An aspartate in a short, glycine-containing loop is the most distinctive residue of this site on a DUF1508 domain-containing protein from Micromonospora. Around it lie two cysteines, a leucine in a small-residue loop and several arginines. The binder is an antibody Fv.

Target sequence, possibly one domain of the protein: MTVQRSGGLAGVTQEIVVESDGRWRYRVSRGRDAGTAKTGRLNAAQLKRLHLLLGDPSFGSAFYPRSCADGFHYSLRTGQRRVEWDDCGRGNPAEVVRAIVALLTDVTAF

Starting design: VH: EVQLVESGGGLVQPGGSLRLSCAASGYTFSSYRIHWVRQAPGKGLEWVGYNTPENGYTNYNEKFKGRFTISSDKSKNTAYLQMNSLRAEDTAVYYCSRISNKGNKVYWGQGTLVTVSS VL: DIQMTQSPSSLSASVGDRVTITCRASQAIVLVLAWYQQKPGKAPKLLIYSADRLQTGVPSRFSGSGSGTDFTLTISSLQPEDFATYYCQELLNFPWTFGQGTKVEIK

In silico complex, binder last:
């Protein structure tokens, strides 16, 4: 599973990759410049919570139109599912997608 | 060239209301958020909130939620800050700004002074 | 919410001095930080974006450095026009927050 957030002044990109066994890799870059990289592992409870969210019936692929040119753009990919949205407005993604991002923000370097 | 011009500031009594305007020109208004930032005399900068003109969404610093309303009118290329239940501590210069978290294009108006005094 | 703490709150310096201003975030903000200059009666002016990128038209004596939580603005040789108040701003999470400012005065 991969979540990216890109934008900000000078196009900063943050990426978190979470493997099926709960290992994760976090990377920050700015254009072609290498940035911060960190790794870790979800504990069993966190991994179970992530899998429950990924299996939620309301979670499906969606592409939301951009609401502004100057916001952060988000991309979540897992298997064949892809969700894209921006932060310029009301939450466009399903609540379960927001919950996945919130979990990763809370328990990883994302 | 991008221009932002605030207006509507002035003297108002505590408990009163005031609406500020931010007239924007030189860019596609609906494509960028408009932020409001204030600065009390001799003090630092404080983010008030933003409006997304394309969809009408607003986000507020929790400190001002309930008293301040941010909006815009795409047909007039204008953003608004409605301030209600004003207090002496709301005395400040109020700026509108296009502060992008994408790229380096940042524009500020010259500000409009709001004075809340008996 | 992210707190931005600037240091010092004020300083006195002479023309030609090297001036260093620091900004600390209460949590990591990656590189999503800007530096502004503000002169009395004027709106803030962007100097540095993305922590270390110089804005077009800003003199090369200004530079930024840092990442994560600790950031620095440096003026390598202070000029008369540089007497102003300087602010950092994080732009990662709402509410966006500014440092409390650093006033640079002539000695």
């Amino acid at each position: 599973m991969t979540v990216q957030r890109s934008g900000g002044l000078a196009g900063v990109t943050q990426e978190i990759v979470v493997e099926s066994d709960g290992r994760w890799r976090y990377r920050v870059s700015r254009g072609r410049d290498a940035g911060t990289a960190k790794t870790g592992r979800l504990n069993a409870a966190q991994l179970k919570r992530l899998h429950l969210l990924l299996g939620d019936p309301s979670f499906g692929s969606a592409f939301y139109p951009r609401s502004c040119a100057d916001g952060f753009h988000y991309s979540l990919r897992t298997g064949q599912r892809r969700v894209e949205w921006d932060d310029c407005g009301r939450g466009n993604p399903a609540e379960v997608v927001r919950a996945i991002v919130a979990l990763l923000t809370d328990v990883t370097a994302f | 060239e991008v221009q932002l011009v605030e207006s509507g500031g002035g003297l108002v009594q505590p408990g009163g209301s005031l609406r500020l305007s931010c007239a924007a020109s030189g860019y596609t208004f609906s494509s960028y958020r408009i932020h409001w930032v204030r600065q009390a005399p001799g003090k630092g900068l404080e983010w008030v909130g933003y409006n997304t003109p394309e969809n009408g969404y607003t986000n507020y610093n929790e400190k001002f939620k309930g008293r301040f309303t941010i909006s815009s009118d795409k047909s007039k290329n204008t953003a608004y800050l409605q301030m209600n239940s004003l207090r002496a501590e709301d005395t400040a210069v109020y700026y509108c700004s296009r502060i992008s978290n994408k790229g380096n294009k940042v524009y500020w108006g010259q500000g409009t002074l709001v004075t809340v005094s008996s | 919410d992210i707190q931005m703490t600037q240091s010092p709150s004020s300083l006195s310096a002479s023309v030609g001095d090297r001036v260093t201003i620091t900004c600390r975030a209460s949590q990591a903000i990656v590189l999503v930080l800007a530096w502004y200059q503000q002169k009395p009666g004027k709106a803030p002016k962007l100097l540095i974006y993305s922590a270390d990128r110089l804005q077009t038209g800003v003199p090369s004596r200004f530079s930024g450095s840092g990442s994560g939580t600790d950031f620095t603005l440096t003026i390598s040789s202070l000029q008369p026009e540089d007497f102003a108040t300087y602010y950092c701003q994080e732009l990662l999470n709402f509410p966006w927050t500014f440092g409390q400012g650093t006033k640079v005065e002539i000695k």

Every structure and binding effect here is a prediction from evaluating modelled interfaces, not a measurement. Binder residues are marked HC (heavy chain) or LC (light chain), and unmarked residues are the target's. Numbering runs sequentially along each chain rather than following an antibody scheme. Each variant is built on the running best and compared with it.

## Variant 1

HC Y57R/N104T is predicted to destabilize the complex. In the starting design, HC Y57 in CDR-H2 rests on G89 and R90, while HC N104 in CDR-H3 only grazes L9. The variant cannot be docked reliably, so its contacts are unknown. Replacing a ring with a positive charge beside R90 may be unfavorable. Neither edit is kept.

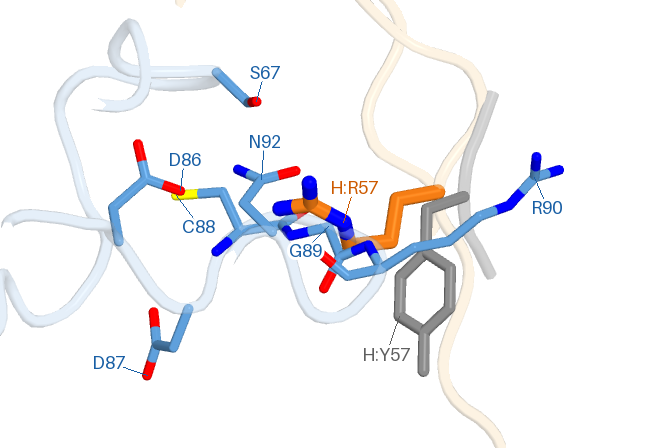
HC Y57R near target G89 and R90, overlaid on the earlier pose, with the old side chain gray, the new one orange and target residues blue. Each close-up shows one of several predicted models, with close polar atoms joined by dashes; the text goes by what most predictions agree on, which may be fewer bonds.

## Variant 2

The pair LC V30M/R53D is also predicted to destabilize the complex. LC V30 in CDR-L1 lies against V28, and LC R53 in CDR-L2 forms a salt bridge with D33 while sitting near the like-charged R30. Reversing that charge could trade one repulsion for another, but no dependable pose emerges to show it. The starting design stays.

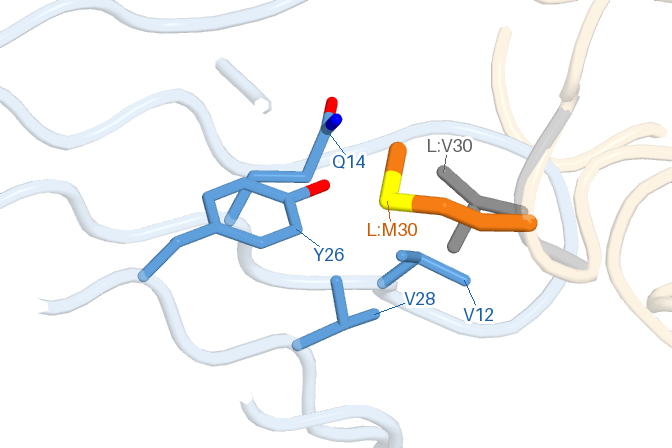
LC V30M near target V12, Q14, Y26 and V28, overlaid on the earlier pose.

## Variant 3

With HC Y57R/N101Q, the prediction is a less stable complex. HC N101 in CDR-H3 fits against G8 and D70, and glutamine extends its amide by a carbon. The binding mode is again uncertain. The HC Y57R edit shared with variant 1 is a suspect, although it is never tried alone. Both edits are dropped.

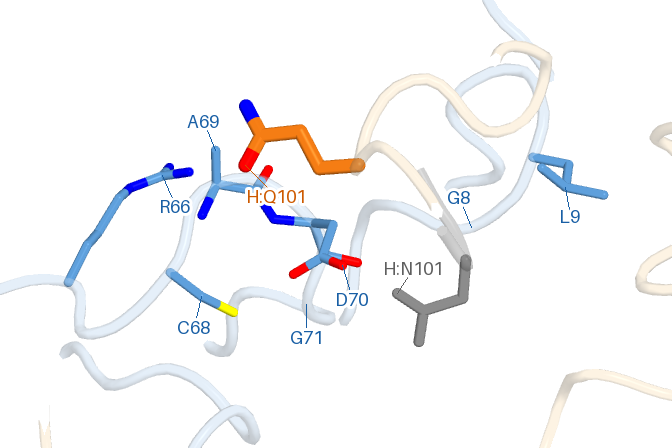
HC N101Q near target G8, A69 and D70, overlaid on the earlier pose.

## Variant 4

HC S31F/R33N, both in CDR-H1, is predicted to destabilize the complex. HC S31 makes a backbone hydrogen bond with A69. HC R33 lies against C68 and C88, hydrogen-bonds with D70 and forms salt bridges with D70 and D87. A short, neutral asparagine cannot supply that charge pairing, a plausible cost, though the variant's placement is too uncertain to confirm it. The starting design remains the running best.

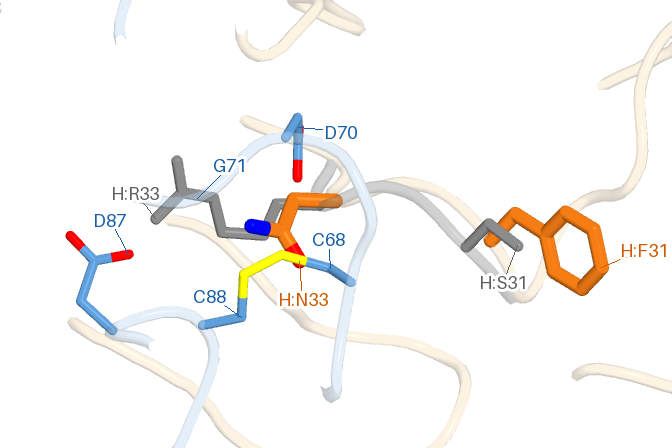
HC S31F/R33N near target C68, D70, D87 and C88, overlaid on the earlier pose.

## Variant 5

HC E54K with LC V32H is predicted to stabilize the complex greatly. In CDR-H2, HC K54 keeps the glutamate's contact with S67 and adds a hydrogen bond to the R66 backbone, where lysine can donate to a carbonyl and glutamate cannot. In CDR-L1, the valine touches F72, whereas the larger ring of LC H32 reaches V12 as well. Either gain could matter, and both edits enter the running best.

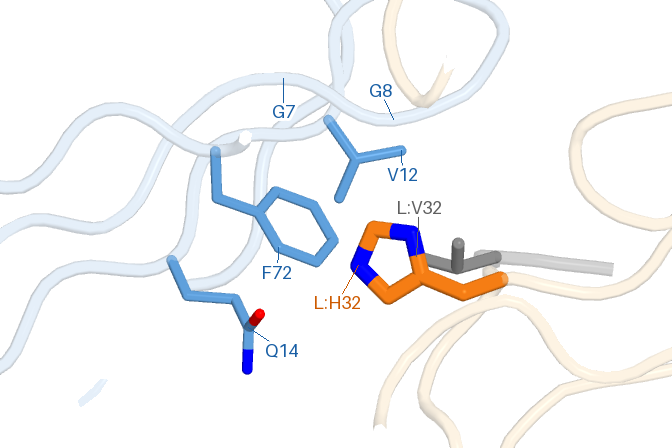
LC V32H with target V12, Q14 and F72.

## Variant 6

For HC S100D/N101R, in CDR-H3, a large stabilization is predicted. In the running best, HC N101 shares a backbone hydrogen bond with D70 and touches G71. HC R101 instead lies along G7 and G8 and bonds to the A69 backbone. HC D100 makes no lasting contact, where the serine brushed L9 and D70.

Nearby, HC I99 gains contact with D70, HC V106 meets L9 and HC N104 bonds to the L9 backbone, while HC R33 loses its bond to the D70 backbone. The benefit may come from a resettling of the whole loop. Both edits are carried forward.

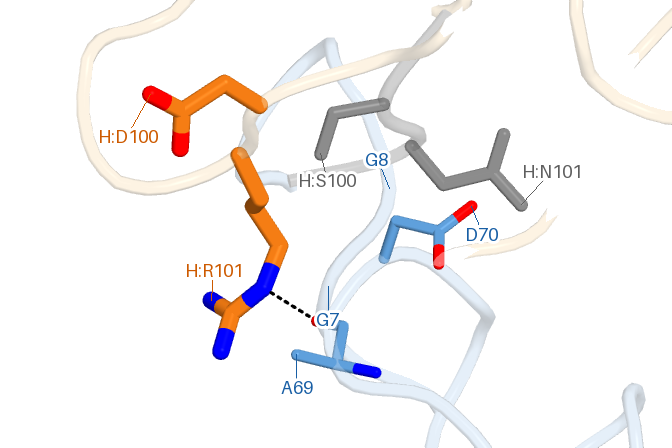
HC S100D/N101R with target G7, G8, A69 and D70, the old binder overlaid on the new pose.

## Variant 7

LC D52F/L92I is predicted to destabilize the complex severely. LC D52 in CDR-L2 forms a salt bridge with R30, which phenylalanine cannot replace. LC L92 in CDR-L3 rests on F72, and isoleucine branches closer to the backbone. The lost charge pair is a reasonable explanation, but the variant has no trustworthy pose to support it. Neither edit is retained.

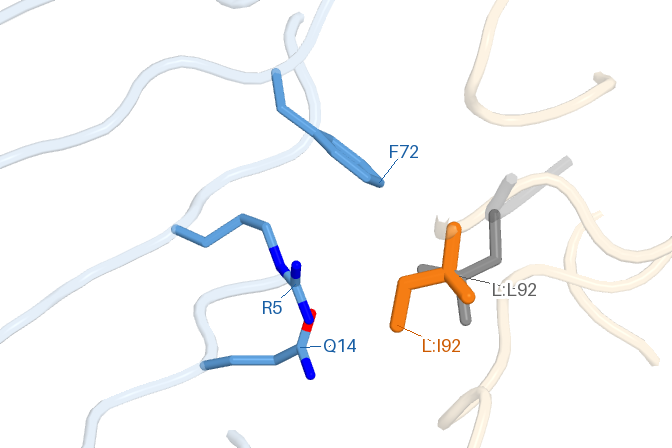
LC L92I with target R5, Q14 and F72.

## Variant 8

A large predicted destabilization follows from HC S30D with LC D52E. HC position 30 in CDR-H1 only skims S67 with either residue, and LC E52 preserves the salt bridge with R30, so these contacts do not explain the result. The losses lie elsewhere: HC K54 and HC N104 give up their bonds to the R66 and L9 backbones, and HC I99 leaves D70. The longer acid or the added charge may shift the fit. Variant 6 remains the running best.

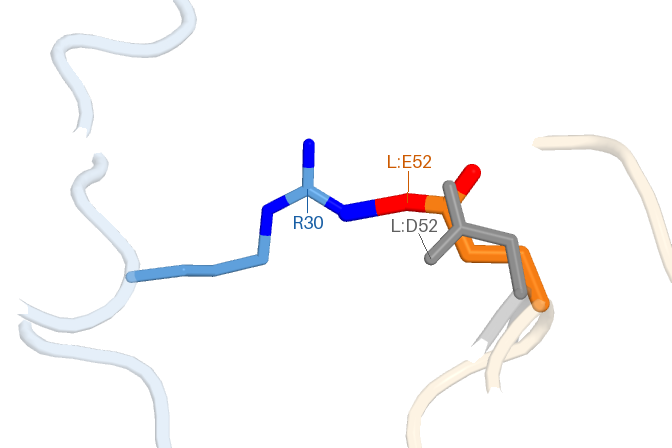
LC D52E with target R30.

## Variant 9

Together, HC Y50F/R101S and LC L31I/L91P are predicted to destabilize the complex. HC S101 only grazes A69, lacking the arginine's backbone bond and its reach to G7 and G8. HC position 50 in CDR-H2 stays marginal near D87, LC I31 in CDR-L1 still touches V12 and R30, and LC P91 in CDR-L3 still touches L9.

Some packing appears elsewhere, but HC N55 and HC N104 lose hydrogen bonds to R90 and L9. The shortened HC position 101 is the most visible change, though not an isolated one. All the edits are discarded.

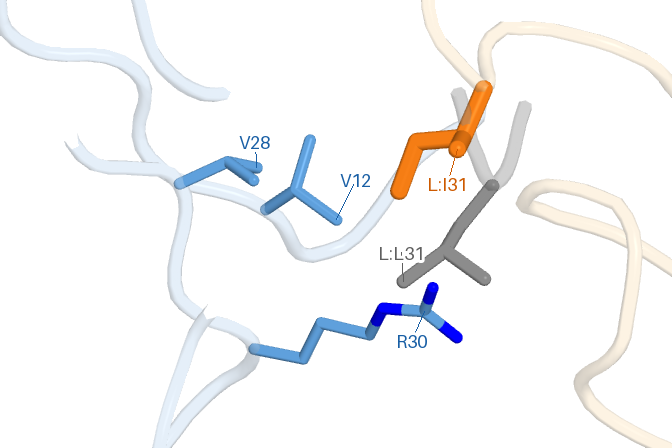
LC L31I with target V12, V28 and R30.

## Variant 10

The complex is predicted to be destabilized by LC Y49R/S50T. The framework residue LC Y49 lies against L9, which the arginine scarcely reaches. In CDR-L2, LC T50 keeps the serine's bonds to R30 and spreads onto L9 and V12, but loses a bond to the A10 backbone. HC N104 and HC G56 also lose hydrogen bonds. The added packing apparently fails to offset these losses, and the running best is unchanged.

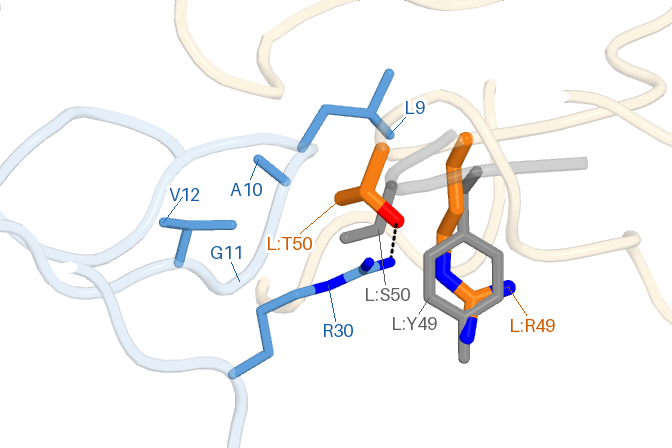
LC Y49R/S50T with target L9, A10, V12 and R30.

## Variant 11

HC R101N/G103E with LC R53Y/L92N is predicted to stabilize the complex. LC Y53 removes a positive charge beside R30, lies against R30 and A10, and replaces the salt bridge to D33 with a hydrogen bond. LC N92 exchanges the leucine's contact with F72 for backbone and side-chain hydrogen bonds to R5.

The restored HC N101 leaves G7 and G8 for D70 but keeps the bond to the A69 backbone. HC position 103 in CDR-H3 has no stable contact before or after. HC R33 regains its bond to the D70 backbone, HC N104 switches from the L9 to the A10 backbone, and HC I99 and HC V106 lose some packing. Better polar matching may underlie the gain, and the whole set joins the running best.

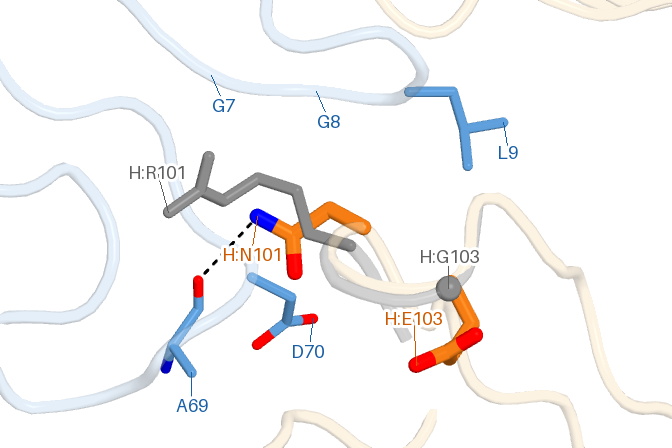
HC R101N/G103E with target G7, G8, A69 and D70.

## Variant 12

Combining HC R33H with LC Y53K is predicted to destabilize the complex strongly. HC H33 still sits against C68 and D70 and reaches C88, but loses the salt bridges to D70 and D87 and the bond to the D70 backbone. LC K53 pairs with D33, yet gives up A10 and returns a positive charge to the vicinity of R30. Both changes plausibly worsen the electrostatics, and neither is kept.

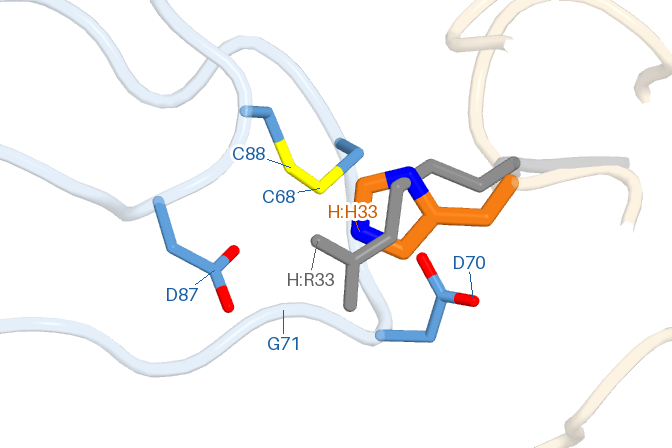
HC R33H with target C68, D70, D87 and C88.

## Variant 13

HC Y32H/T52S/I99K with LC N92M yields a predicted destabilization. HC H32 in CDR-H1 retains the tyrosine's contacts with A69 and D70, while HC S52 in CDR-H2 loosens the threonine's fit against S67. HC K99 in CDR-H3 stays on L9 and adds a bond to the D70 backbone, and HC N101 moves its bond from A69 to D70. LC M92 touches R5 and keeps the backbone bond but lacks the amide's. Several modest losses may add up, and variant 11 stays in place.

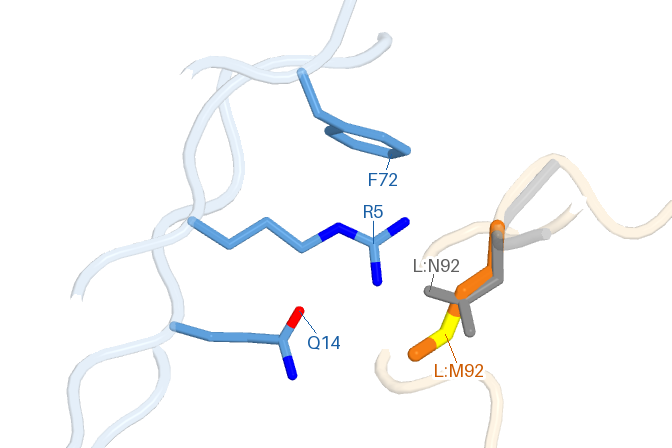
LC N92M with target R5, Q14 and F72.

## Variant 14

For HC R33K with LC V30D, the predicted destabilization is large. HC K33 keeps the salt bridge to D87, but loses the one to D70 and the bond to that residue's backbone. Arginine's broad guanidinium group seems better able to serve both acids. LC D30 gains hydrogen bonds to Q14 and Y26, but puts a charge against V28 where valine offered a nonpolar surface. Both edits are dropped.

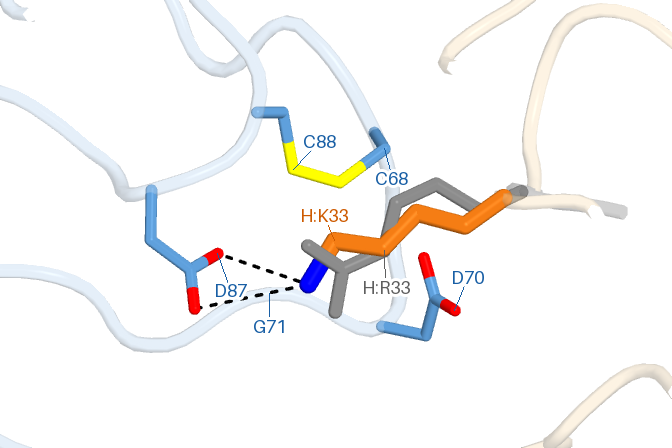
HC R33K with target C68, D70, D87 and C88.

## Variant 15

HC N104Y with LC Y53D is predicted to destabilize the complex. HC Y104 loses the bond to the A10 backbone and only brushes L9 and A10. LC D53 gains a salt bridge with R30 but abandons the tyrosine's packing and its bond to D33. LC S50 and HC R33 also lose hydrogen bonds to R30 and D70. As in variant 2, an acid may sit poorly so near D33. The running best stands.

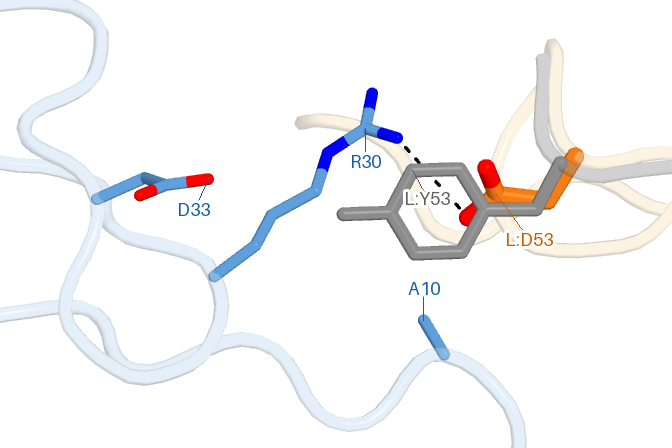
LC Y53D with target A10, R30 and D33.

## Variant 16

The predicted effect of HC N101Y with LC S50V is destabilizing. HC Y101 spreads over G8, L9 and D70 and bonds to the backbone of D70 instead of A69. LC V50 touches L9, A10 and R30 and keeps its backbone bond to R30, but has no hydroxyl for the side-chain bond. Extra nonpolar contact seems a poor exchange for the original hydrogen bonds, and neither edit is retained.

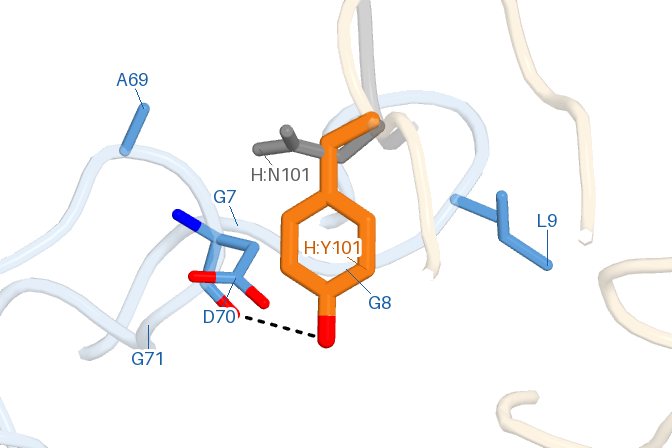
HC N101Y with target G8, L9, A69 and D70.

## Variant 17

LC Y49E/S50P is predicted to destabilize the complex markedly. LC E49 still meets L9 but loses the tyrosine's contact with A10. LC P50 touches A10, V12 and R30, yet has neither a hydroxyl nor a backbone NH, and the hydrogen bonds to R30 disappear. LC L31 and LC Y53 also lose their packing on R30, suggesting that the whole patch loosens. The edits are discarded.

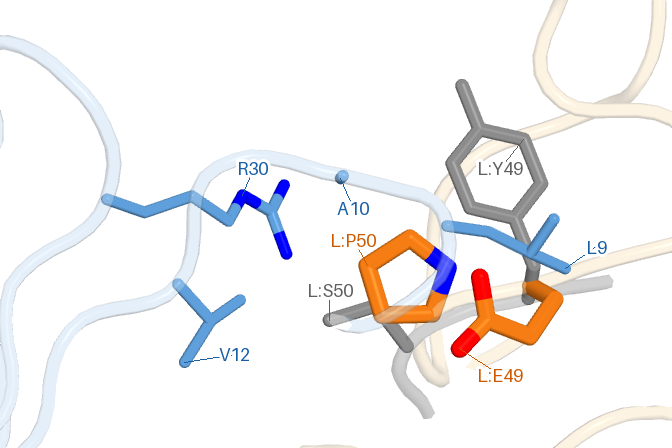
LC Y49E/S50P with target L9, A10, V12 and R30.

## The final design and the target's preferences

Variant 11 is the best design overall. It carries HC E54K/S100D/G103E and LC V32H/R53Y/L92N, with HC N101 back as it began. Its modelled interface is confident, and the complex is predicted to be far more stable than the starting one.

Final design: VH: EVQLVESGGGLVQPGGSLRLSCAASGYTFSSYRIHWVRQAPGKGLEWVGYNTPKNGYTNYNEKFKGRFTISSDKSKNTAYLQMNSLRAEDTAVYYCSRIDNKENKVYWGQGTLVTVSS VL: DIQMTQSPSSLSASVGDRVTITCRASQAIVLHLAWYQQKPGKAPKLLIYSADYLQTGVPSRFSGSGSGTDFTLTISSLQPEDFATYYCQELNNFPWTFGQGTKVEIK

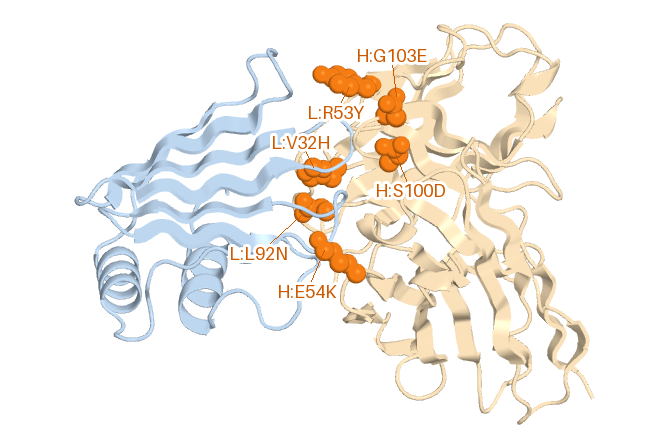
The final complex, with the target pale blue, the binder pale orange and side chains that differ from the start shown as orange spheres.

Because every variant combines edits, preferences at single positions are inferences. The predictions favor arginine at HC 33, spanning D70 and D87, with no variant carrying lysine, histidine or asparagine there faring as well. Around it, they favor hydrogen-bond donors that reach the target's backbone: HC K54 for R66, asparagine or arginine at HC 101 for A69, and HC N104 for L9 or A10. HC Y32 and HC Y57 supply rings against A69, D70 and R90.

On the light chain, the predictions favor surrounding R30 with a small hydroxyl at LC 50, an aspartate at LC 52 and a neutral tyrosine at LC 53 that also reaches D33. LC Y49 covers L9 and A10, LC V30 meets V28, LC H32 spans V12 and F72, and LC N92 offers R5 an amide. They disfavor charged replacements for the tyrosines at HC 57, LC 49 and LC 53, and the trading of these side-chain hydrogen bonds for bulk or nonpolar packing.